The target is Rpo11, a subunit of archaeal DNA-directed RNA polymerase. The site considered here takes in the end of a helix, part of a strand and two lysine-bearing loops, and the binder is a nanobody. All structures and outcomes are computed, and none comes from measurement.

Target sequence: MPVKVLARDANELKVRFIGESHTSLQALREALNNDKNVEYANYFPGHPDLDEPEFFIRTLKKTDPADLLMKLVAEIKADFGSLKI

Starting nanobody: QVQLQESGGGLVQAGSSLRLACAATGSLSSDYAIGWYRQAPGKQRGMVAIITSDGDTDYADSVKGRFTISRDNAKNTVYLQMNSLKPEDTATYYCHAKDVTKRGGRNRAIRYWGQGTQVTVSS

Folding the sequences together gives this model.
């Protein structure tokens, strides 16, 4: 899953996911915001003529937003892989 | 289910101290973040200070070194000690809790807001 890092510091991260569906980004936003160490996370559709959606994460002091993001992405992919119909 | 009640607001002179309290009724889980947000007229609501169930704290840069958040587990109450108050600290202060439980192996967060308490700092 390619990601482009747009901005990063100790507790803020702005990224662009390449080729991800709205459904996947909504699942990730929910997982992030359900973490007690996330102050705020959301994605923004961006200007329709300019860019793909941007994802923004702000965490509490001791939590690295990049590490948390990678953990939650892996968990979401595992959940989808375990789904049986 | 959980209700938050703020107290301790008021009108004070610059340089004074105040202590806000947020009493929680009901039970938070073992996994939560609780703290304070503030909103001045014409501004968006912004984080001031947060304490987690693990005891970790975080502060907005504008209050770091002047404000201290703490928790009394026996009283189920979170405090904000506000020292060296400035006119810029004038706002309505809201208690906020993010209570996280697991359901089916997934985190579920419920958010609670208090009604707010006014802090006014005159020069």
């Amino acid at each position: 899953m390619p990601v482009k890092v747009l901005a990063r510091d100790a507790n803020e991260l702005k990224v662009r996911f390449i080729g991800e569906s709205h459904t996947s980004l909504q699942a990730l936003r929910e997982a992030l915001n359900n973490d007690k160490n996330v102050e705020y996370a959301n994605y923004f559709p961006g200007h329709p003529d300019l860019d793909e959606p941007e994802f923004f994460i702000r965490t509490l002091k001791k939590t690295d937003p990049a590490d948390l993001l990678m953990k939650l992405v892996a968990e979401i992919k595992a959940d989808f892989g375990s789904l049986k119909i | 289910q959980v209700q938050l009640q703020e107290s301790g607001g008021g009108l004070v002179q610059a340089g004074s101290s105040l202590r806000l309290a947020c009493a929680a009724t009901g039970s938070l889980s073992s996994d939560y973040a609780i703290g304070w947000y503030r909103q001045a007229p014409g501004k968006q609501r912004g984080m001031v200070a947060i304490i987690t169930s693990d005891g970790d704290t975080d502060y907005a840069d504008s209050v770091k070194g002047r404000f201290t958040i703490s928790r009394d587990n026996a009283k189920n109450t979170v405090y904000l000690q506000m020292n060296s108050l400035k006119p810029e600290d004038t706002a309505t202060y809201y208690c906020h809790a993010k209570d996280v439980t697991k359901r089916g192996g997934r985190n579920r967060a419920i958010r609670y807001w208090g009604q707010g308490t006014q802090v006014t700092v005159s020069s």

Residues are numbered sequentially along each chain, without an antibody scheme. In the starting model, target Lys36 forms salt bridges with binder Asp31 and Asp54 and lies against Thr52 and Val100. The binder's CDR2 loop meets target Leu60, Lys61 and Lys62, while CDR3 covers the helix end around target Asn34. Each variant is compared with the parent sequence, meaning the best design so far.

The first variant, I50T in CDR2 with N107S in CDR3, ranks lower. In the parent, Ile50 rests on target Leu60, and Asn107 lies against target Asn34, hydrogen-bonding to it through its own backbone. Shorter side chains may cover these residues less well, but the variant has no reliable pose to confirm this.

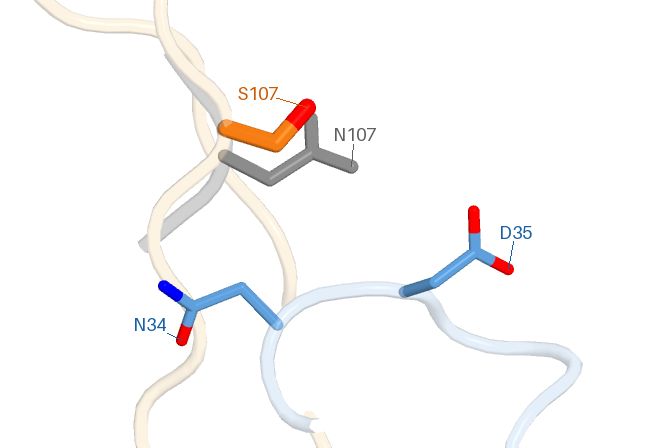
N107S beside target Asn34 and Asp35, with the old side chain gray, the new one orange and target residues blue. Each close-up shows one of several predicted models, with close polar atoms joined by dashes; the text follows the consensus of the predictions, so the two can differ.

T52S in CDR2 with A109T in CDR3 is predicted to impair binding severely. Serine removes a methyl group beside target Lys36, while threonine adds a branch where alanine fits against target Asn34. Either could spoil the fit, and the new contacts are uncertain.

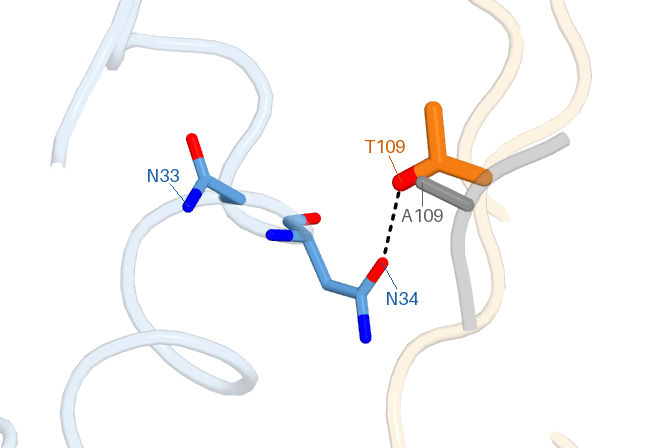
A109T with target Asn33 and Asn34.

Y32E in CDR1 with S53W in CDR2 leaves predicted affinity about the same. Both original residues only graze target Lys36. Trp53 packs against it and Glu32 makes no steady contact, while binder Thr52 and Asp54 lose their hold on the lysine. Gains and losses may cancel, and the parent sequence is retained.

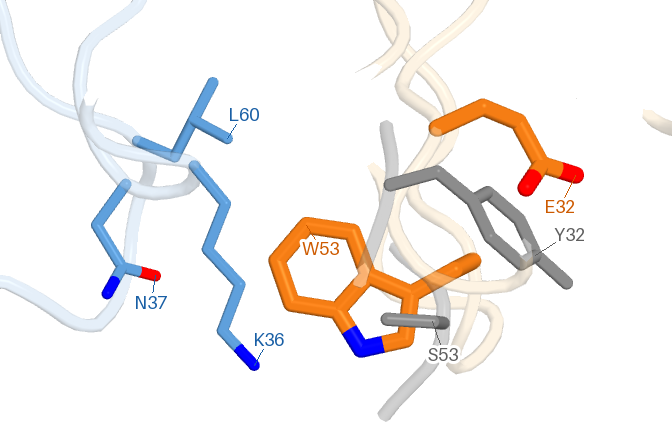
S53W and Y32E with target Lys36, Asn37 and Leu60.

Pairing I50T with V100A in CDR3 makes predicted affinity fall sharply. Both substitutions remove nonpolar surface, from beside target Leu60 and Lys36 respectively. Lost packing is a plausible cause, although the variant cannot be placed with confidence.

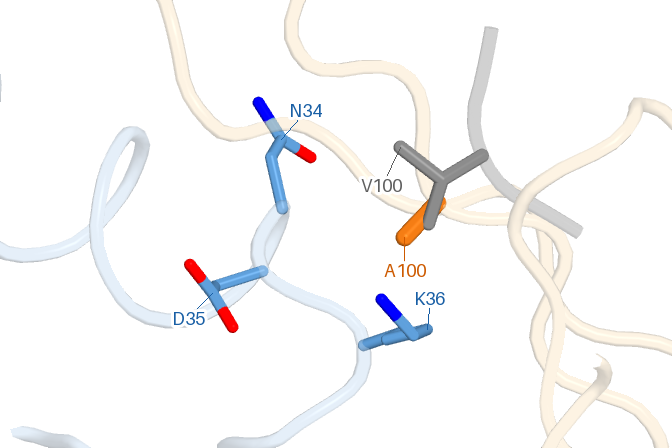
V100A laid onto the parent's pose, with target Asn34, Asp35 and Lys36.

A variant carrying D54S in CDR2 and N107Q is expected to be a weaker binder. Serine lacks the charge that pairs Asp54 with target Lys36, and glutamine lengthens the side chain against target Asn34. No dependable pose emerges, and the effects cannot be separated.

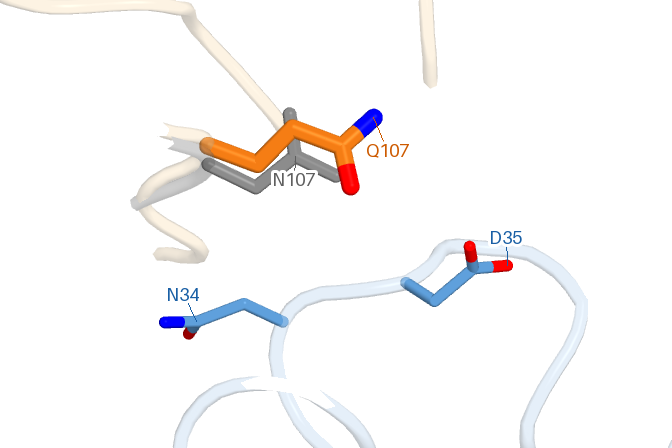
N107Q with target Asn34 and Asp35.

D56E alone, in CDR2, ranks lower. Binder Asp56 lies against target Lys62 and forms a salt bridge with it. Glutamate keeps the charge but adds a methylene, so reach seems to matter here, though the new geometry is unresolved.

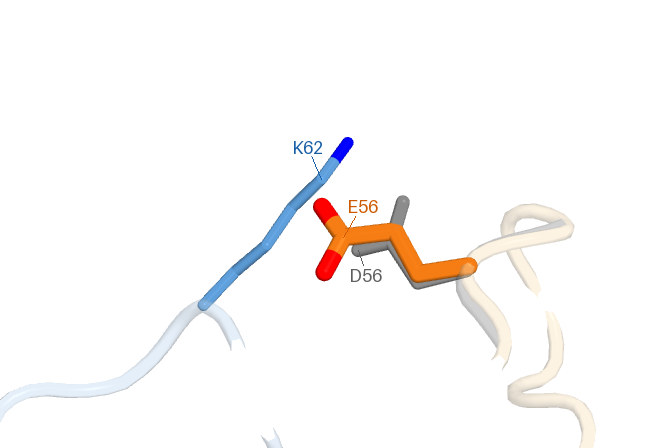
D56E laid onto the parent's pose, with target Lys62.

With T52S and D56N together, predicted affinity falls. The pair trims a side chain touching target Lys36 and neutralizes the partner of target Lys62. Either loss could contribute, and the model settles on no clear arrangement.

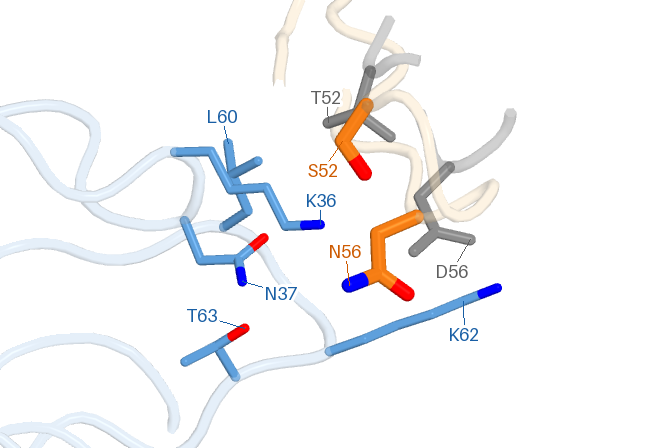
T52S and D56N with target Lys36, Asn37, Leu60, Lys62 and Thr63.

D58E in CDR2 is predicted to impair binding. Binder Asp58 sits against target Leu60 and Lys61 and hydrogen-bonds to the latter's backbone. A longer side chain may overshoot that partner, but the variant's pose is too uncertain to tell.

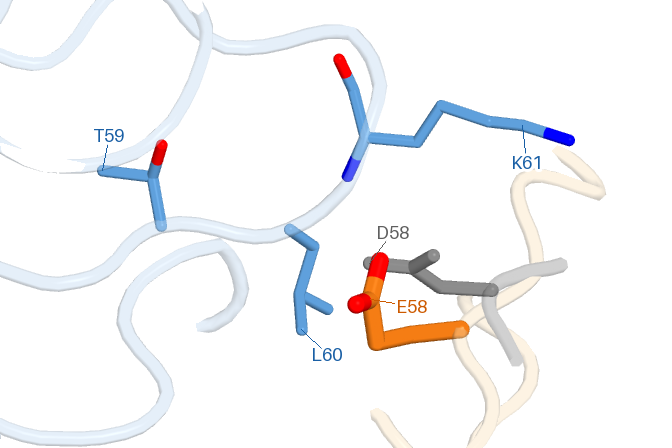
D58E with target Thr59, Leu60 and Lys61.

A33Q in CDR1 with D58N ranks higher. Where Ala33 only brushes target Lys36, Gln33 hydrogen-bonds to the backbone of target Lys36 and Val38. Asn58 stays against target Leu60 and bonds to the backbone of Thr59 in place of Lys61. Amides both donate and accept hydrogen bonds, which may suit this exposed backbone. Neither substitution can be credited alone, and both enter the parent sequence.

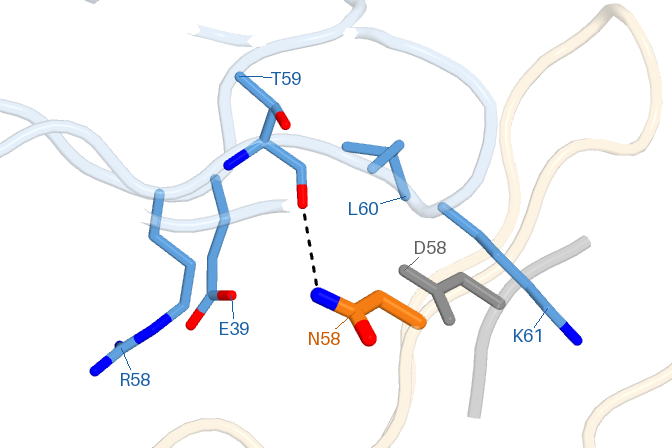
D58N with target Glu39, Arg58, Thr59, Leu60 and Lys61.

D31L in CDR1 with S53R is expected to give a much weaker binder. Leucine cannot keep the salt bridge from Asp31 to target Lys36, and arginine brings positive charge near that lysine. An electrostatic penalty is plausible, though no trustworthy pose shows it.

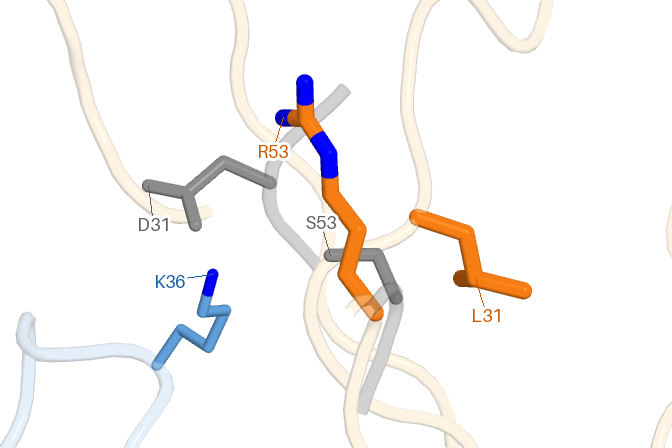
D31L and S53R laid onto the parent's pose, with target Lys36.

N107L by itself lowers predicted affinity. The backbone hydrogen bond to target Asn34 survives, but the packing against that residue disappears. Other contacts rearrange, and binder Asp54 loses its salt bridge to target Lys36. A small amide appears to fit this polar helix end better than leucine.

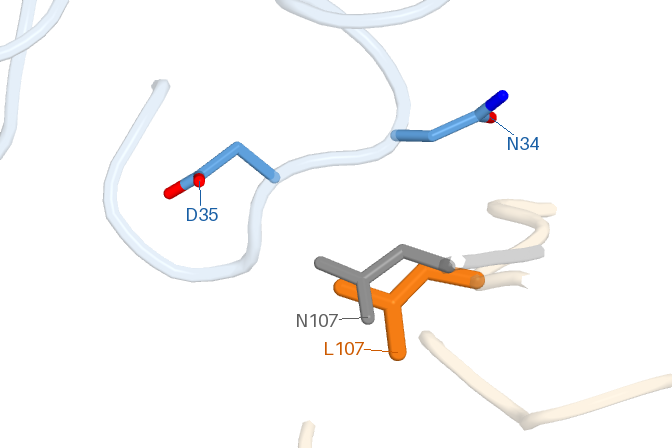
N107L with target Asn34 and Asp35.

The combination of D56E and R106W, the latter in CDR3, ranks far lower. In the current parent, Asp56 hydrogen-bonds to the backbone of target Lys62, and Arg106 forms a salt bridge with target Asp79. Tryptophan cannot replace that charge, which may compound the cost of lengthening residue 56. The variant has no reliable pose.

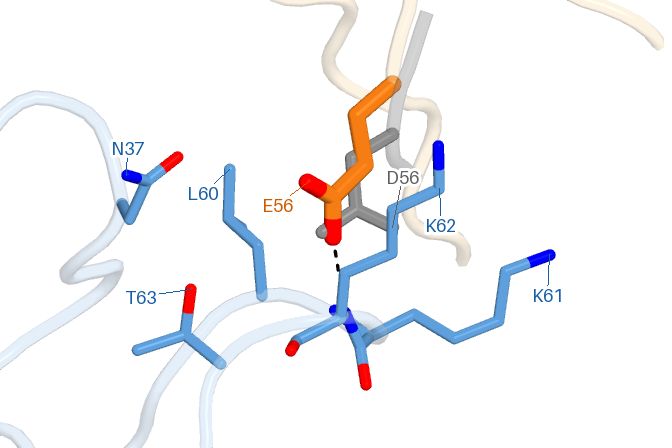
D56E with target Asn37 and Leu60 through Thr63.

Predicted affinity falls steeply with I50R. Binder Ile50 packs against target Glu39 and Leu60. Arginine might in principle pair with the glutamate, but no convincing complex forms, suggesting that this space suits a compact nonpolar group.

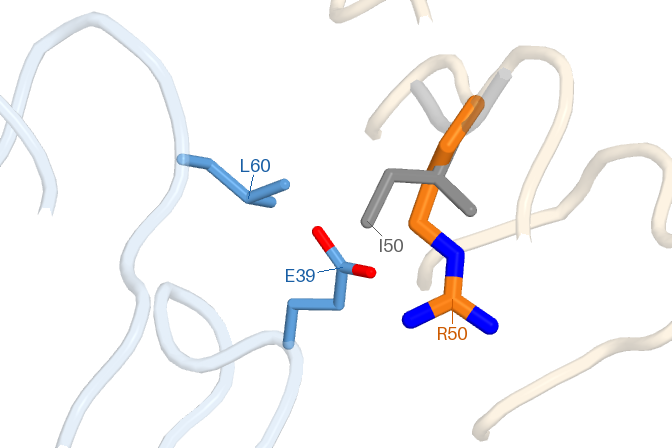
I50R with target Glu39 and Leu60.

Y32F is predicted to improve binding and is carried forward. The substitution removes only a hydroxyl group, and either ring makes just glancing contact with target Lys36. The contacts do not explain the gain.

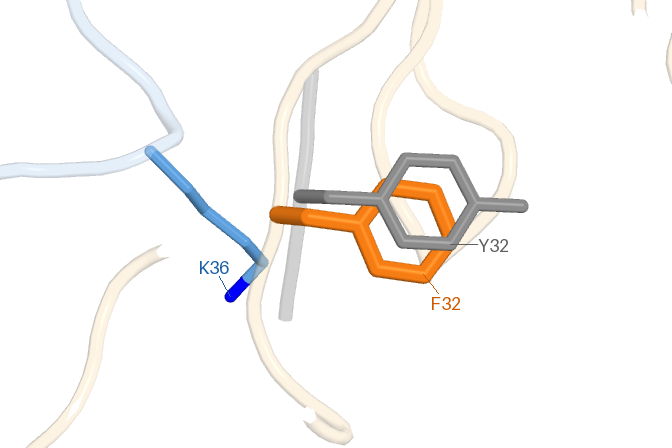
Y32F with target Lys36.

At the same position, F32E ranks lower. Glutamate finds no steady partner despite the nearby target Lys36. Binder Thr52 and Asp54 lose contacts with that lysine, and Ile50 leaves target Leu60. The ring may help organize neighbouring residues, a role that an extra negative charge would not fill.

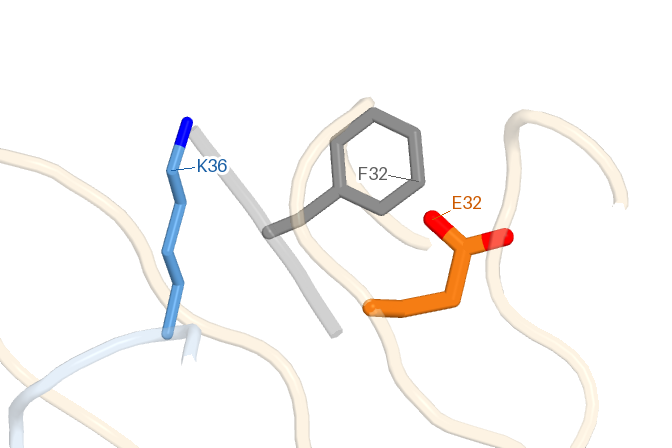
F32E with target Lys36.

Q33V with the reversion N58D is expected to weaken binding. Val33 touches target Lys36 but cannot make glutamine's hydrogen bonds to the target backbone, and Asp58 returns to the backbone of target Lys61. Binder Asp56 gains a salt bridge to target Lys62, while Met47 and Ile50 lose their packing on target Glu39. The result again favors the amide pair without separating its members.

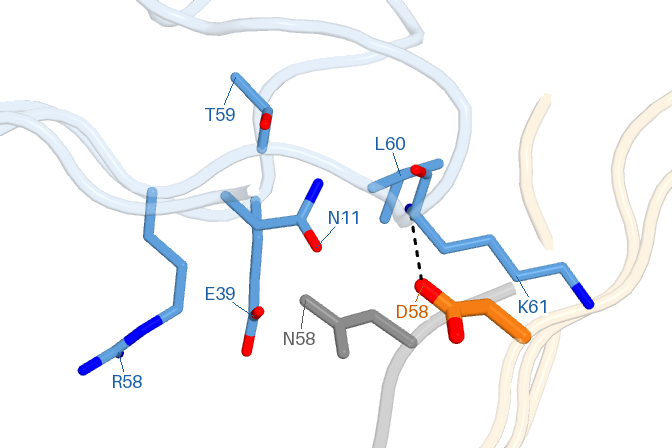
N58D with target Glu39 and Arg58 through Lys61.

D54L with V100T ranks far lower. Thr100 still touches target Lys36, but Leu54 gives up the salt bridge and has no steady contact. The pose shifts, and binder Asp31 and Gln33 also lose bonds to the lysine. Removing one acid may unsettle the whole cluster, although V100T could share responsibility.

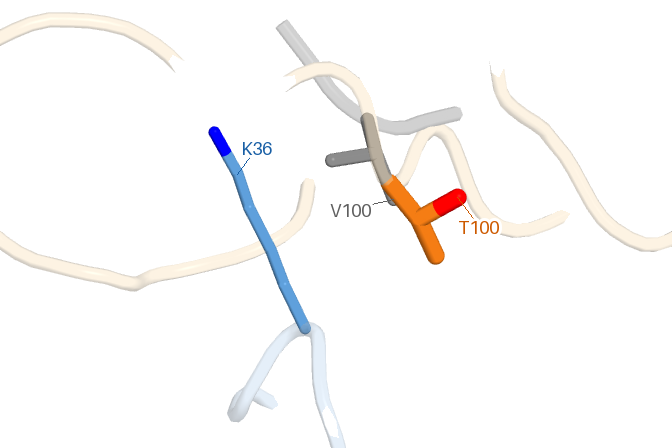
V100T with target Lys36, the parent laid onto the variant's pose.

With T57W in CDR2, predicted affinity rises. Residue 57 keeps its backbone-to-backbone hydrogen bond with target Lys61, and the indole now lies against Lys61 and Lys62, probably exploiting their hydrocarbon stems. Some neighbouring packing is lost, but binder Asp56 and Asn58 gain hydrogen bonds to target Thr63 and Glu39 respectively. Trp57 joins the parent sequence.

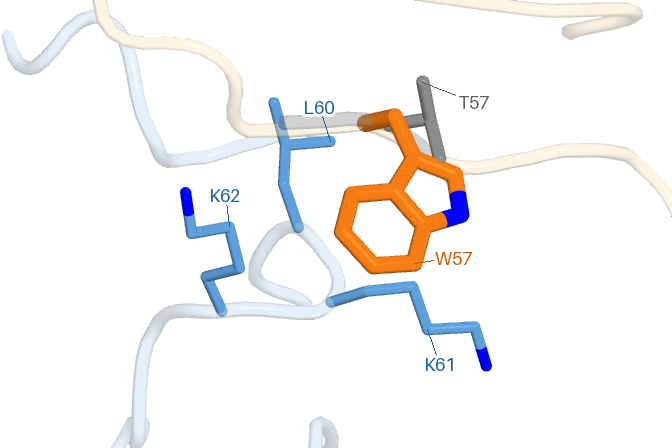
T57W with target Leu60, Lys61 and Lys62.

D56Y is predicted to impair binding greatly. In this parent, Asp56 hydrogen-bonds to target Asn37 and Thr63 and to the backbone of Lys61 and Lys62. Tyrosine packs against target Leu60 and Lys61 but keeps only the bond to Lys61. The pose shifts and binder Asp31 parts from target Lys36, suggesting that the ring is too large for this polar niche.

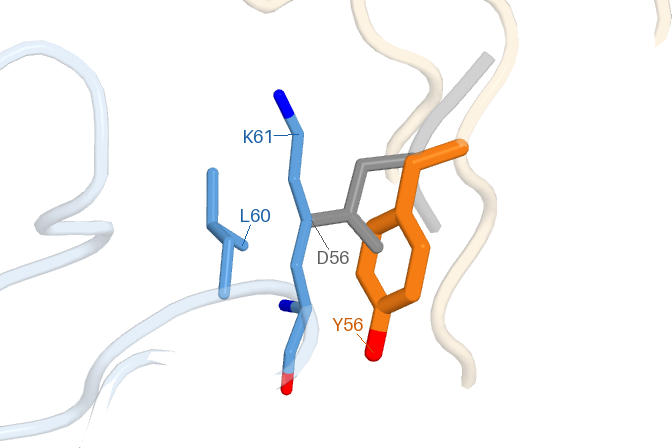
D56Y with target Leu60 and Lys61, the parent laid onto the variant's pose.

The best design carries Y32F, A33Q, T57W and D58N. It ranks far higher than the starting nanobody, and its interface is predicted with moderate confidence.

Final sequence: QVQLQESGGGLVQAGSSLRLACAATGSLSSDFQIGWYRQAPGKQRGMVAIITSDGDWNYADSVKGRFTISRDNAKNTVYLQMNSLKPEDTATYYCHAKDVTKRGGRNRAIRYWGQGTQVTVSS

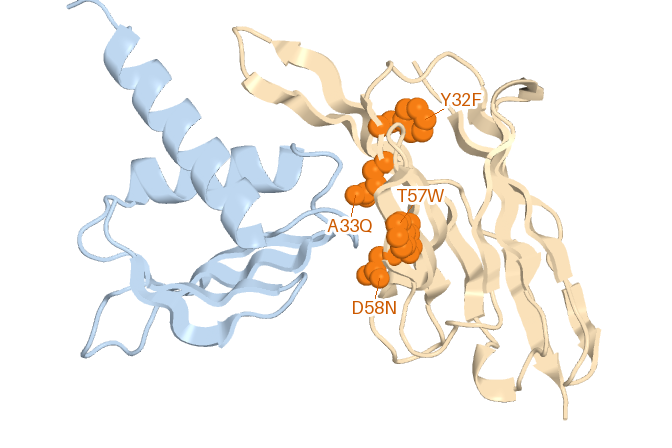
The final complex, with the target pale blue, the binder pale orange and side chains that differ from the start as orange spheres.

The predictions favor a binder that surrounds target Lys36, with acids at positions 31 and 54, close packing from Thr52 and Val100, and Gln33 reaching the target backbone. Phenylalanine is preferred at 32, though it scarcely meets the target. Along the target's Leu60 to Thr63 loop, they favor a compact hydrophobic residue at binder position 50, a short acid at 56, tryptophan at 57 and, in company with Gln33, asparagine at 58. In CDR3, the modelled interface uses Lys98 and Arg111 to bond to target backbone, Arg106 to pair with target Asp79, and the small Asn107 and Ala109 to fit against target Asn34.

The predictions disfavor lengthening the aspartates at 56 or 58, placing a large ring at 56, adding charge at 50 and replacing Asn107. Variants that remove an acid or trim the packing around target Lys36 also rank lower, although those changes appear only in combination with others.